We start with a minibinder of 66 residues, modelled with three helices lying against a largely helical face of its target, a DUF4142 domain-containing protein from Mucilaginibacter.

Here is the target: MKKVIYFLSGVALFGFASCMNNKPAKNYNQLVDEATSSFIKQGLEAGQTEIKASKIAETNSKNPRVISFAKMMIADHSQAGDELEKIAINNRVRGEDSISTVHQQNISDLTNLSGNKFDKAYMQMMVADHRDAVKLFTEATKNQNEDILKFAKKTLPVLQTHLDSANAVSASLK

And here is the starting binder: DEMSEEEKKLFLMEFLLDSFAKRAKANGLDSEDEQKLNRRRNVRFLKGMSVDDLKEFAPAYMETLA

Predicted starting complex, target first:
Amino acid sequence: MKKVIYFLSGVALFGFASCMNNKPAKNYNQLVDEATSSFIKQGLEAGQTEIKASKIAETNSKNPRVISFAKMMIADHSQAGDELEKIAINNRVRGEDSISTVHQQNISDLTNLSGNKFDKAYMQMMVADHRDAVKLFTEATKNQNEDILKFAKKTLPVLQTHLDSANAVSASLK
Amino acid sequence: DEMSEEEKKLFLMEFLLDSFAKRAKANGLDSEDEQKLNRRRNVRFLKGMSVDDLKEFAPAYMETLA
Repeated sequence: MKKVIYFLSGVALFGFASCMNNKPAKNYNQLVDEATSSFIKQGLEAGQTEIKASKIAETNSKNPRVISFAKMMIADHSQAGDELEKIAINNRVRGEDSISTVHQQNISDLTNLSGNKFDKAYMQMMVADHRDAVKLFTEATKNQNEDILKFAKKTLPVLQTHLDSANAVSASLK
Repeated sequence: DEMSEEEKKLFLMEFLLDSFAKRAKANGLDSEDEQKLNRRRNVRFLKGMSVDDLKEFAPAYMETLA
């Protein structure tokens, strides 16, 4: 017991010299961490949800504030989605083929509404989704992956404006 | 001292654009190029509104900041 401890201590000192093989970096291009993969998948799914819901709002709403917000959603999330797809490819992450079951149900519920009921439901969905997106992207600014960090820092201020604007449009509805 | 409807719209838009820019900068939008792109996004958004829409939007927006 005591002899093994002494020899292990000595080996540990020389074992550090063995780590000078300088090969730990060879596998990083073949690995993707769970936080990076999870963020990319959630971001792509969320952006597709916002675009799909907002295309419905462009046709189902007659309120100019709601329509203008929907056009902003389509434009901004399409641009962010294109950028995030490039990040996904660079990180060997594959997005899901479809949006989540929860978001699919939310969109289905919107399709059955018209007039002011549609506007209120759509804007409430946009508020809830952007609260979640702000949380997701705030956490992503702490990610050590440079693609994720830079994308999150650039996009988070835009998502804050979306959330503030969604709350404002929602509050302006009677 | 009456402003025309177009002048009222430009005033409300400029007020809102300044507020949007300040909040984006406070949230970490530091690049001048990104600030210009962000302003273009917000101009497109606000241009979709009439002066009457902006009169409804602006007070509601200011309440979200409080």

Every structure and every binding outcome we discuss is computed, and nothing has been measured.

From the binder's first helix, R23 forms a salt bridge with target D164, while N27 and the nearby loop residue L29 rest on target P157. In the second helix, E34 lies against target K154, R41 pairs with target D76, and F45 sits among target S68, F69, M72 and S165. Binder M49, in a loop, meets target R65, as do D53 and E56 of the third helix. That helix continues with F57, A60, Y61 and T64, which cover the target between D164 and V169.

All edits are made in the binder. Each step begins from the best design so far, which we call the parent, and is compared with it.

We begin with E34K, a predicted regression from the parent. The glutamate in the second helix lies against target K154, whereas the lysine hardly reaches it. Putting one positive charge beside another probably explains the retreat, and we keep the glutamate.

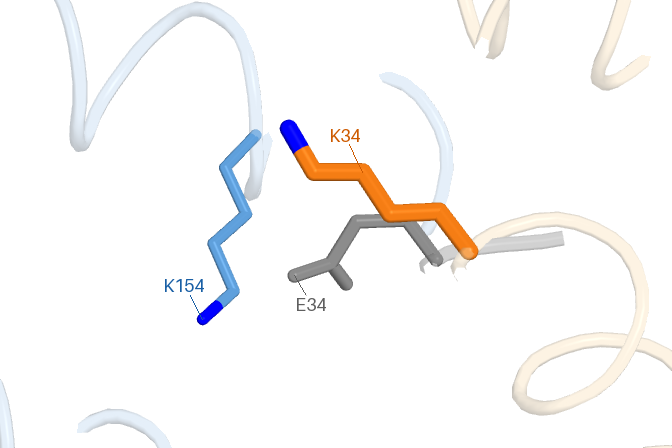
E34K beside target K154, with the old side chain in gray, the new one in orange and target residues in blue. Here and below, any dashes link polar atoms that lie close in one sampled model; some don't hold up in repeat predictions, and the text doesn't count them.

After E34Y, predicted binding is greatly reduced. The model no longer places the binder with confidence, so we have no new contacts to read. Like lysine, tyrosine removes a negative charge beside target K154, and its bulky ring may be an additional burden. The parent stays.

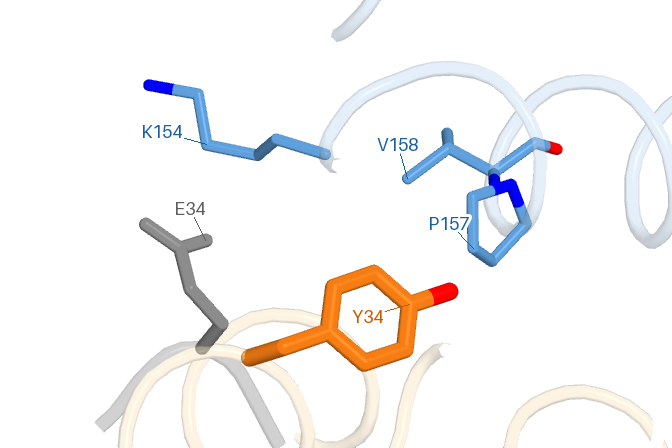
E34Y laid onto the parent's pose, near target K154, P157 and V158.

For A60G, the computed verdict is strongly detrimental. The alanine's methyl group rests on target A168, and without it no reliable complex emerges. Glycine offers no side chain to pack and makes a helix more flexible, so this small edit may cost both a contact and some stability in the third helix.

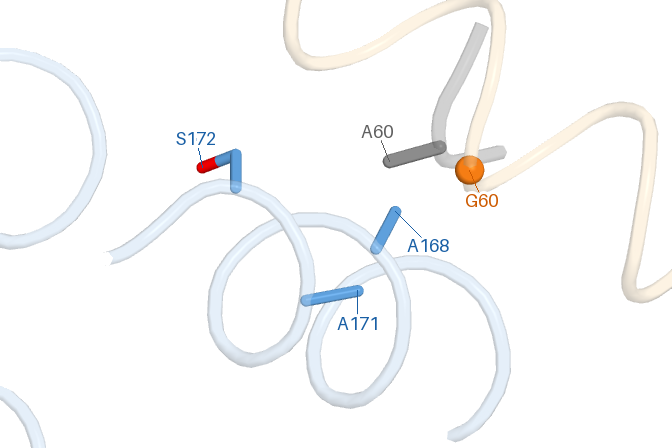
A60G laid onto the parent's pose, near target A168, A171 and S172.

Consider F45E, which is predicted to make binding far worse. The phenylalanine in the second helix fits against target S68, F69, M72 and S165, and its backbone makes a hydrogen bond to S68. With glutamate, the binder's position becomes uncertain. The likely reason is that a charged group, which is costly to strip of water, replaces a ring suited to this partly nonpolar patch.

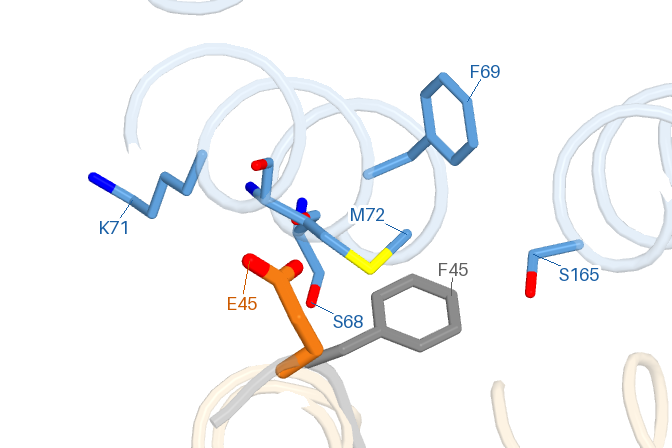
F45E laid onto the parent's pose, among target S68, F69, K71, M72 and S165.

Next comes F45D, a large predicted regression from the parent. Again we get no dependable placement. Aspartate brings the same charge as glutamate and fills even less of the space against target F69 and M72. Together these steps suggest that the site needs hydrophobic bulk, although they test only acidic replacements. F45 stays.

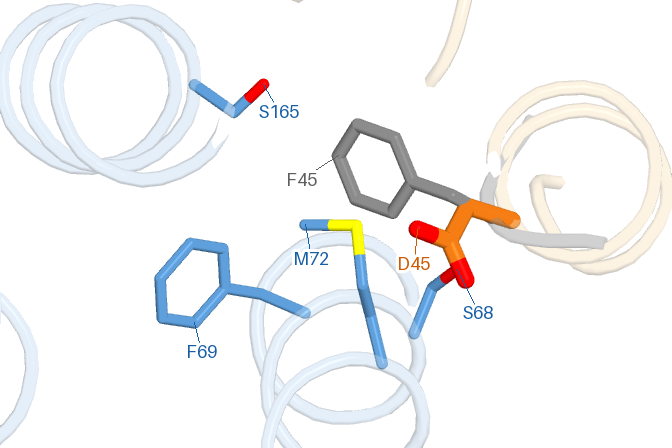
F45D laid onto the parent's pose, among target S68, F69, M72 and S165.

With T64V, predicted binding improves. Threonine, near the end of the third helix, rests on target N167 alone, while valine reaches D164 and A168 as well. The two side chains have nearly the same shape, but valine has a methyl in place of the hydroxyl. That presumably suits A168 and the carbon portions of its polar neighbours. V64 goes into the parent.

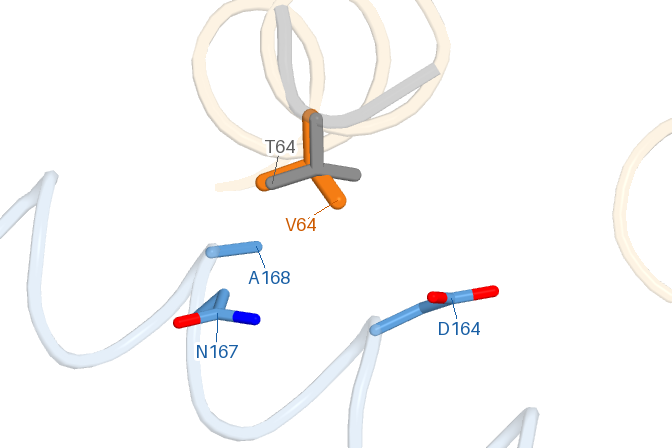
T64V beside target D164, N167 and A168.

The L37Q variant comes out as strongly detrimental in the prediction. L37, in the second helix, has no consistent contact with the target, yet glutamine here leaves the binder without a trustworthy pose. The contacts do not explain this. Perhaps the leucine supports the binder's own fold, and we keep it.

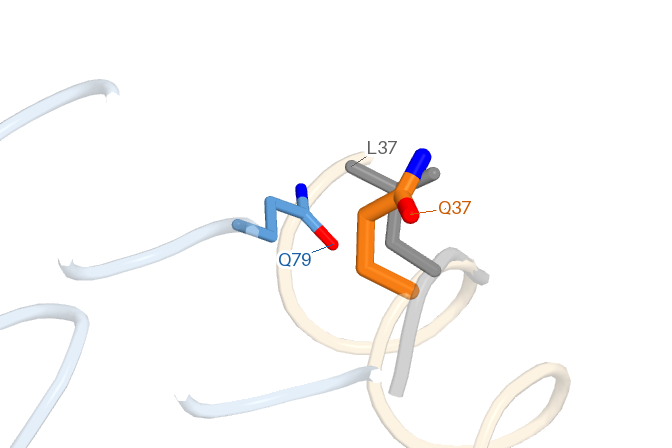
L37Q laid onto the parent's pose, near target Q79.

Now take G48S, which is expected to weaken binding severely. The glycine in the second helix only grazes target P64 and S68, and the serine variant cannot be placed with any certainty. Where two backbones approach closely, even a small side chain can get in the way, so glycine may be useful for the room it leaves. The parent is unchanged.

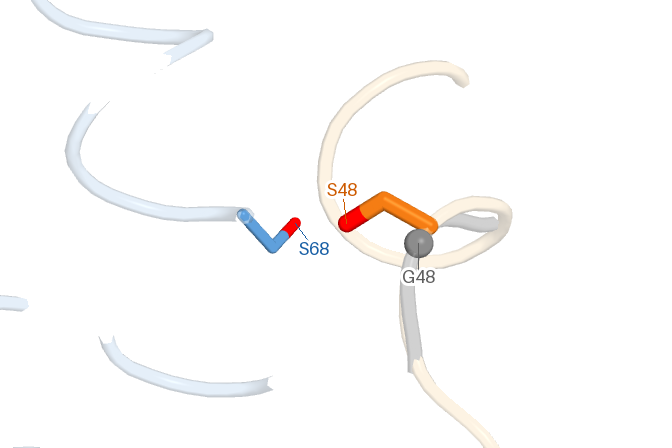
G48S laid onto the parent's pose, beside target S68.

Our next edit is N38M, a predicted improvement on the parent. Asparagine in the second helix only brushes target V158, but methionine settles against both V158 and T161. A longer, flexible, nonpolar side chain plausibly fits their methyl groups better.

The surroundings shift too. Binder F20 gains contact with target T161, and binder Y61 with target A168. Meanwhile, binder R23 and N27 lose their packing against target D164 and P157, respectively, and a salt bridge that the parent makes between binder E34 and target K154 disappears. That bridge, then, appears dispensable in this setting. We carry M38 forward.

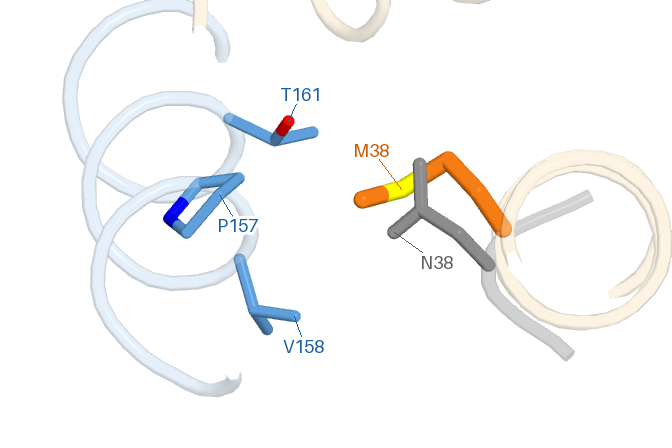
N38M beside target P157, V158 and T161.

After R44E/E56D/L65I, predicted binding falls sharply. In the parent, binder R44 lightly touches target S68 and A75, and binder L65 skims target D164. Binder E56 lies against target R65 and forms a salt bridge with target K174. The variant has no convincing pose. A shorter acid might miss K174, but the charge reversal at 44 or the altered branching at 65 could also be responsible. We keep none of them.

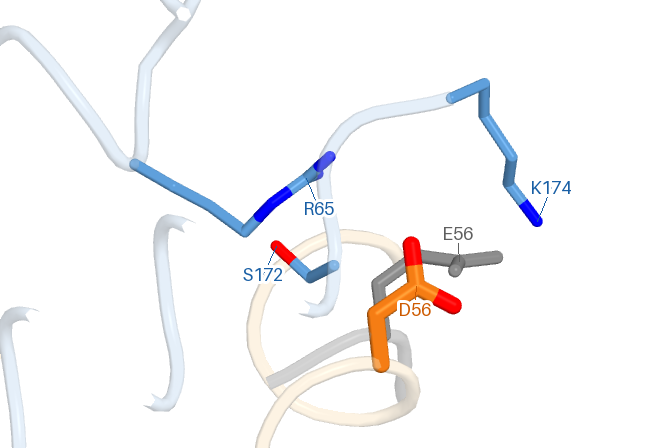
E56D laid onto the parent's pose, near target R65, S172 and K174.

For K22E, the computed verdict is detrimental. Neither the lysine nor the glutamate makes lasting contact with the target from this spot in the first helix, so the interface gives us no direct explanation. Reversing the charge might disturb interactions within the binder or at longer range. K22 stays.

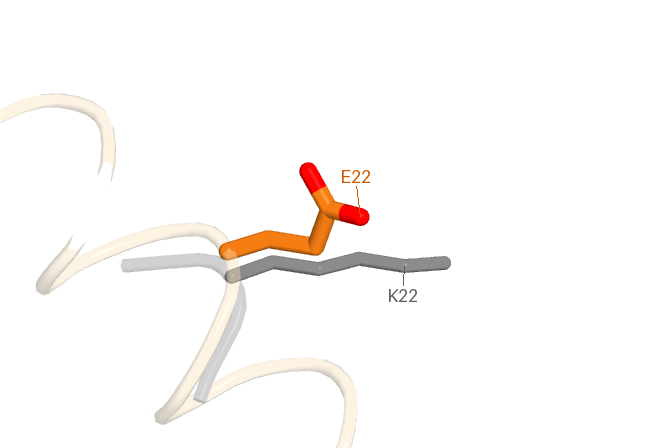
K22E, with no target residue close enough to be drawn.

Consider D53L, which is predicted to worsen binding greatly. The aspartate in the third helix rests against target P64 and R65 and forms a salt bridge with the arginine. With leucine, the model cannot settle on a complex. Leucine is branched like aspartate but has no charge to offer R65, which may be part of the cost.

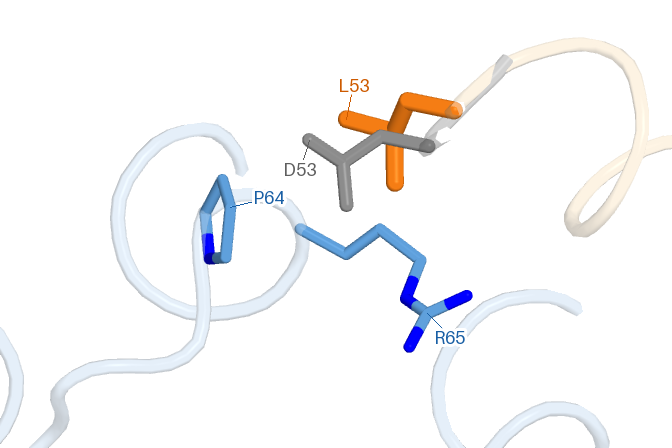
D53L beside target P64 and R65.

Then we have L29E/M38L/D53A, a large predicted regression from the parent. Glutamate at 29 still lies on target P157, as the leucine does. Leucine at 38 keeps target V158 but trades T161 for P157. Alanine at 53 keeps target P64 and loses R65, salt bridge included, and binder E56 also loses its bridge to target K174. Those broken charge pairs are plausible causes, but we cannot divide the effect among the edits. All are dropped.

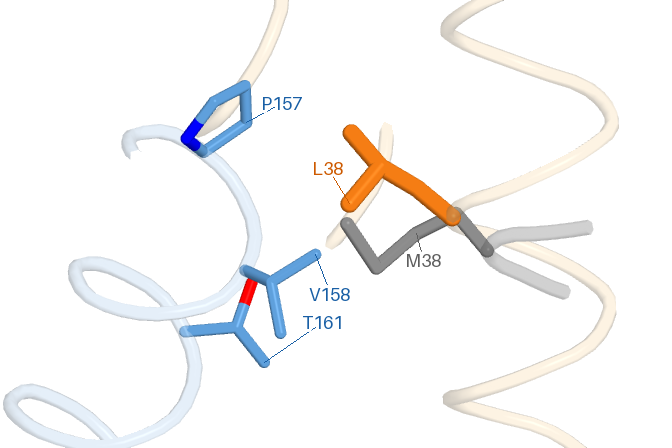
M38L beside target P157, V158 and T161.

With D53E, predicted binding is greatly reduced. Yet glutamate keeps the same partners as aspartate, lying against target P64 and R65 and retaining the salt bridge, so the contacts do not account for the result. Charge alone seems insufficient here. Since both leucine and glutamate fare so poorly, we can infer that the position favors a side chain that is short as well as acidic. We keep D53.

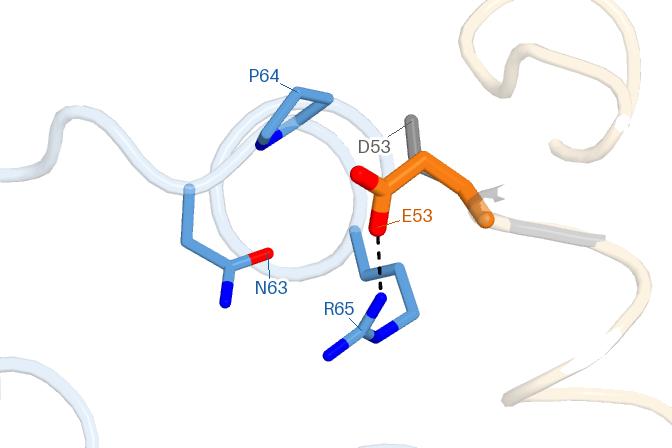
D53E beside target N63, P64 and R65.

The M3L/N27L/K47A variant comes out as beneficial in the prediction. Binder positions 3 and 47 have no regular contact with the target before or after. At 27, in the first helix, the parent's asparagine only just reaches target P157 and Q160, while leucine lies firmly against both. Elsewhere, binder F20 loses its packing on target T161, and binder M38 and R41 lose theirs on target V158.

Leucine against a proline ring is an appealing explanation, but no variant isolates it, and the other edits could act through the binder's fold. All three join the parent.

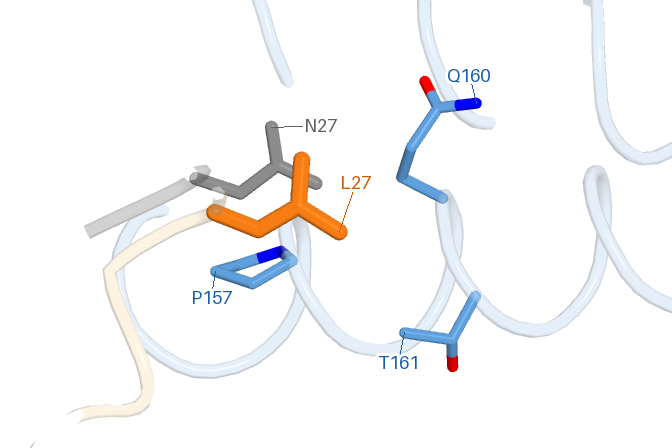
N27L beside target P157, Q160 and T161.

Now take R41L, which is expected to make binding far worse. In the parent, this arginine in the second helix lies on target M72, forms a salt bridge with D76, and makes hydrogen bonds to T161 and H162. The leucine variant yields no reliable placement. Leucine might offer some packing, but it can make none of those polar bonds, which probably help hold the binder in position. R41 stays.

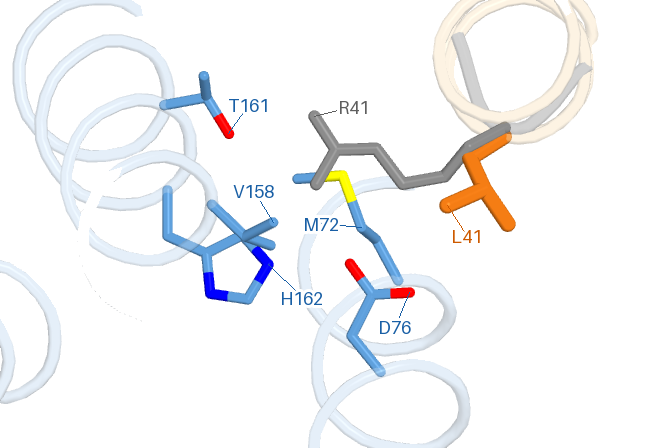
R41L laid onto the parent's pose, among target M72, D76, V158, T161 and H162.

Next is R23K/R41K/E56P, a large predicted regression from the parent. Each original residue makes a salt bridge, binder R23 with target D164, R41 with target D76 and E56 with target K174, and the variant's pose is too uncertain to tell what survives. Lysine keeps the charge but lacks arginine's reach and its broad hydrogen-bonding group. Proline removes an acid and can distort the third helix. Any of these could contribute, and the parent stands.

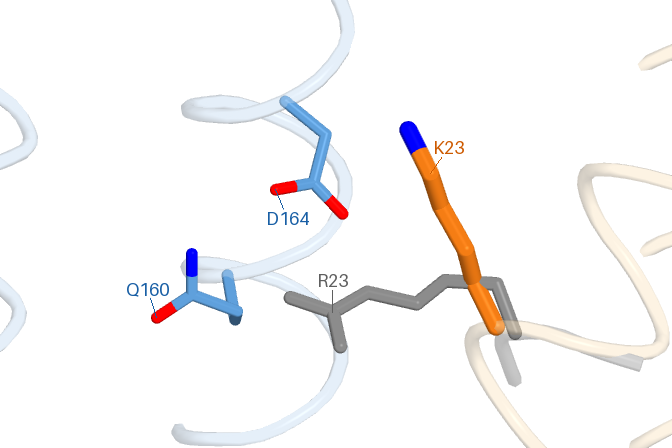
R23K laid onto the parent's pose, near target Q160 and D164.

That leaves the best design overall, which carries M3L/N27L/N38M/K47A/T64V. It is predicted to bind far better than the starting design, and its interface is modelled with confidence.

Here is its sequence: DELSEEEKKLFLMEFLLDSFAKRAKALGLDSEDEQKLMRRRNVRFLAGMSVDDLKEFAPAYMEVLA

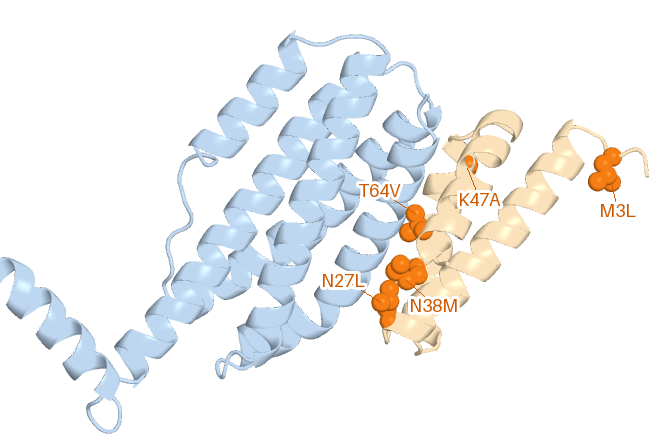
The whole final complex, with the target in pale blue, the binder in pale orange and the side chains that differ from the start as orange spheres.

So what does this target want from a binder? The predictions favor a hydrophobic ring at binder position 45, against target F69 and M72, and arginine at 41, where it can bond to target D76, T161 and H162 together. At 53 they favor aspartate facing target R65, with even glutamate a poor substitute. Binder R23 and E56 add salt bridges to target D164 and K174, though neither is tested alone.

Around these positions, the predictions favor nonpolar side chains that fit the surface. Methionine suits binder position 38, beside target T161, and valine at 64 and alanine at 60 suit target A168, which binder F57 and Y61 also help cover. Leucine at 27 fits target P157, with the reservation that it arrives alongside other edits.

The predictions argue against acids at binder position 45, leucine at 41, lysine or tyrosine at 34, and glycine at 60. They also favor keeping binder K22, L37 and G48, which hardly touch the target, if at all, and yet each do better than the replacement tried.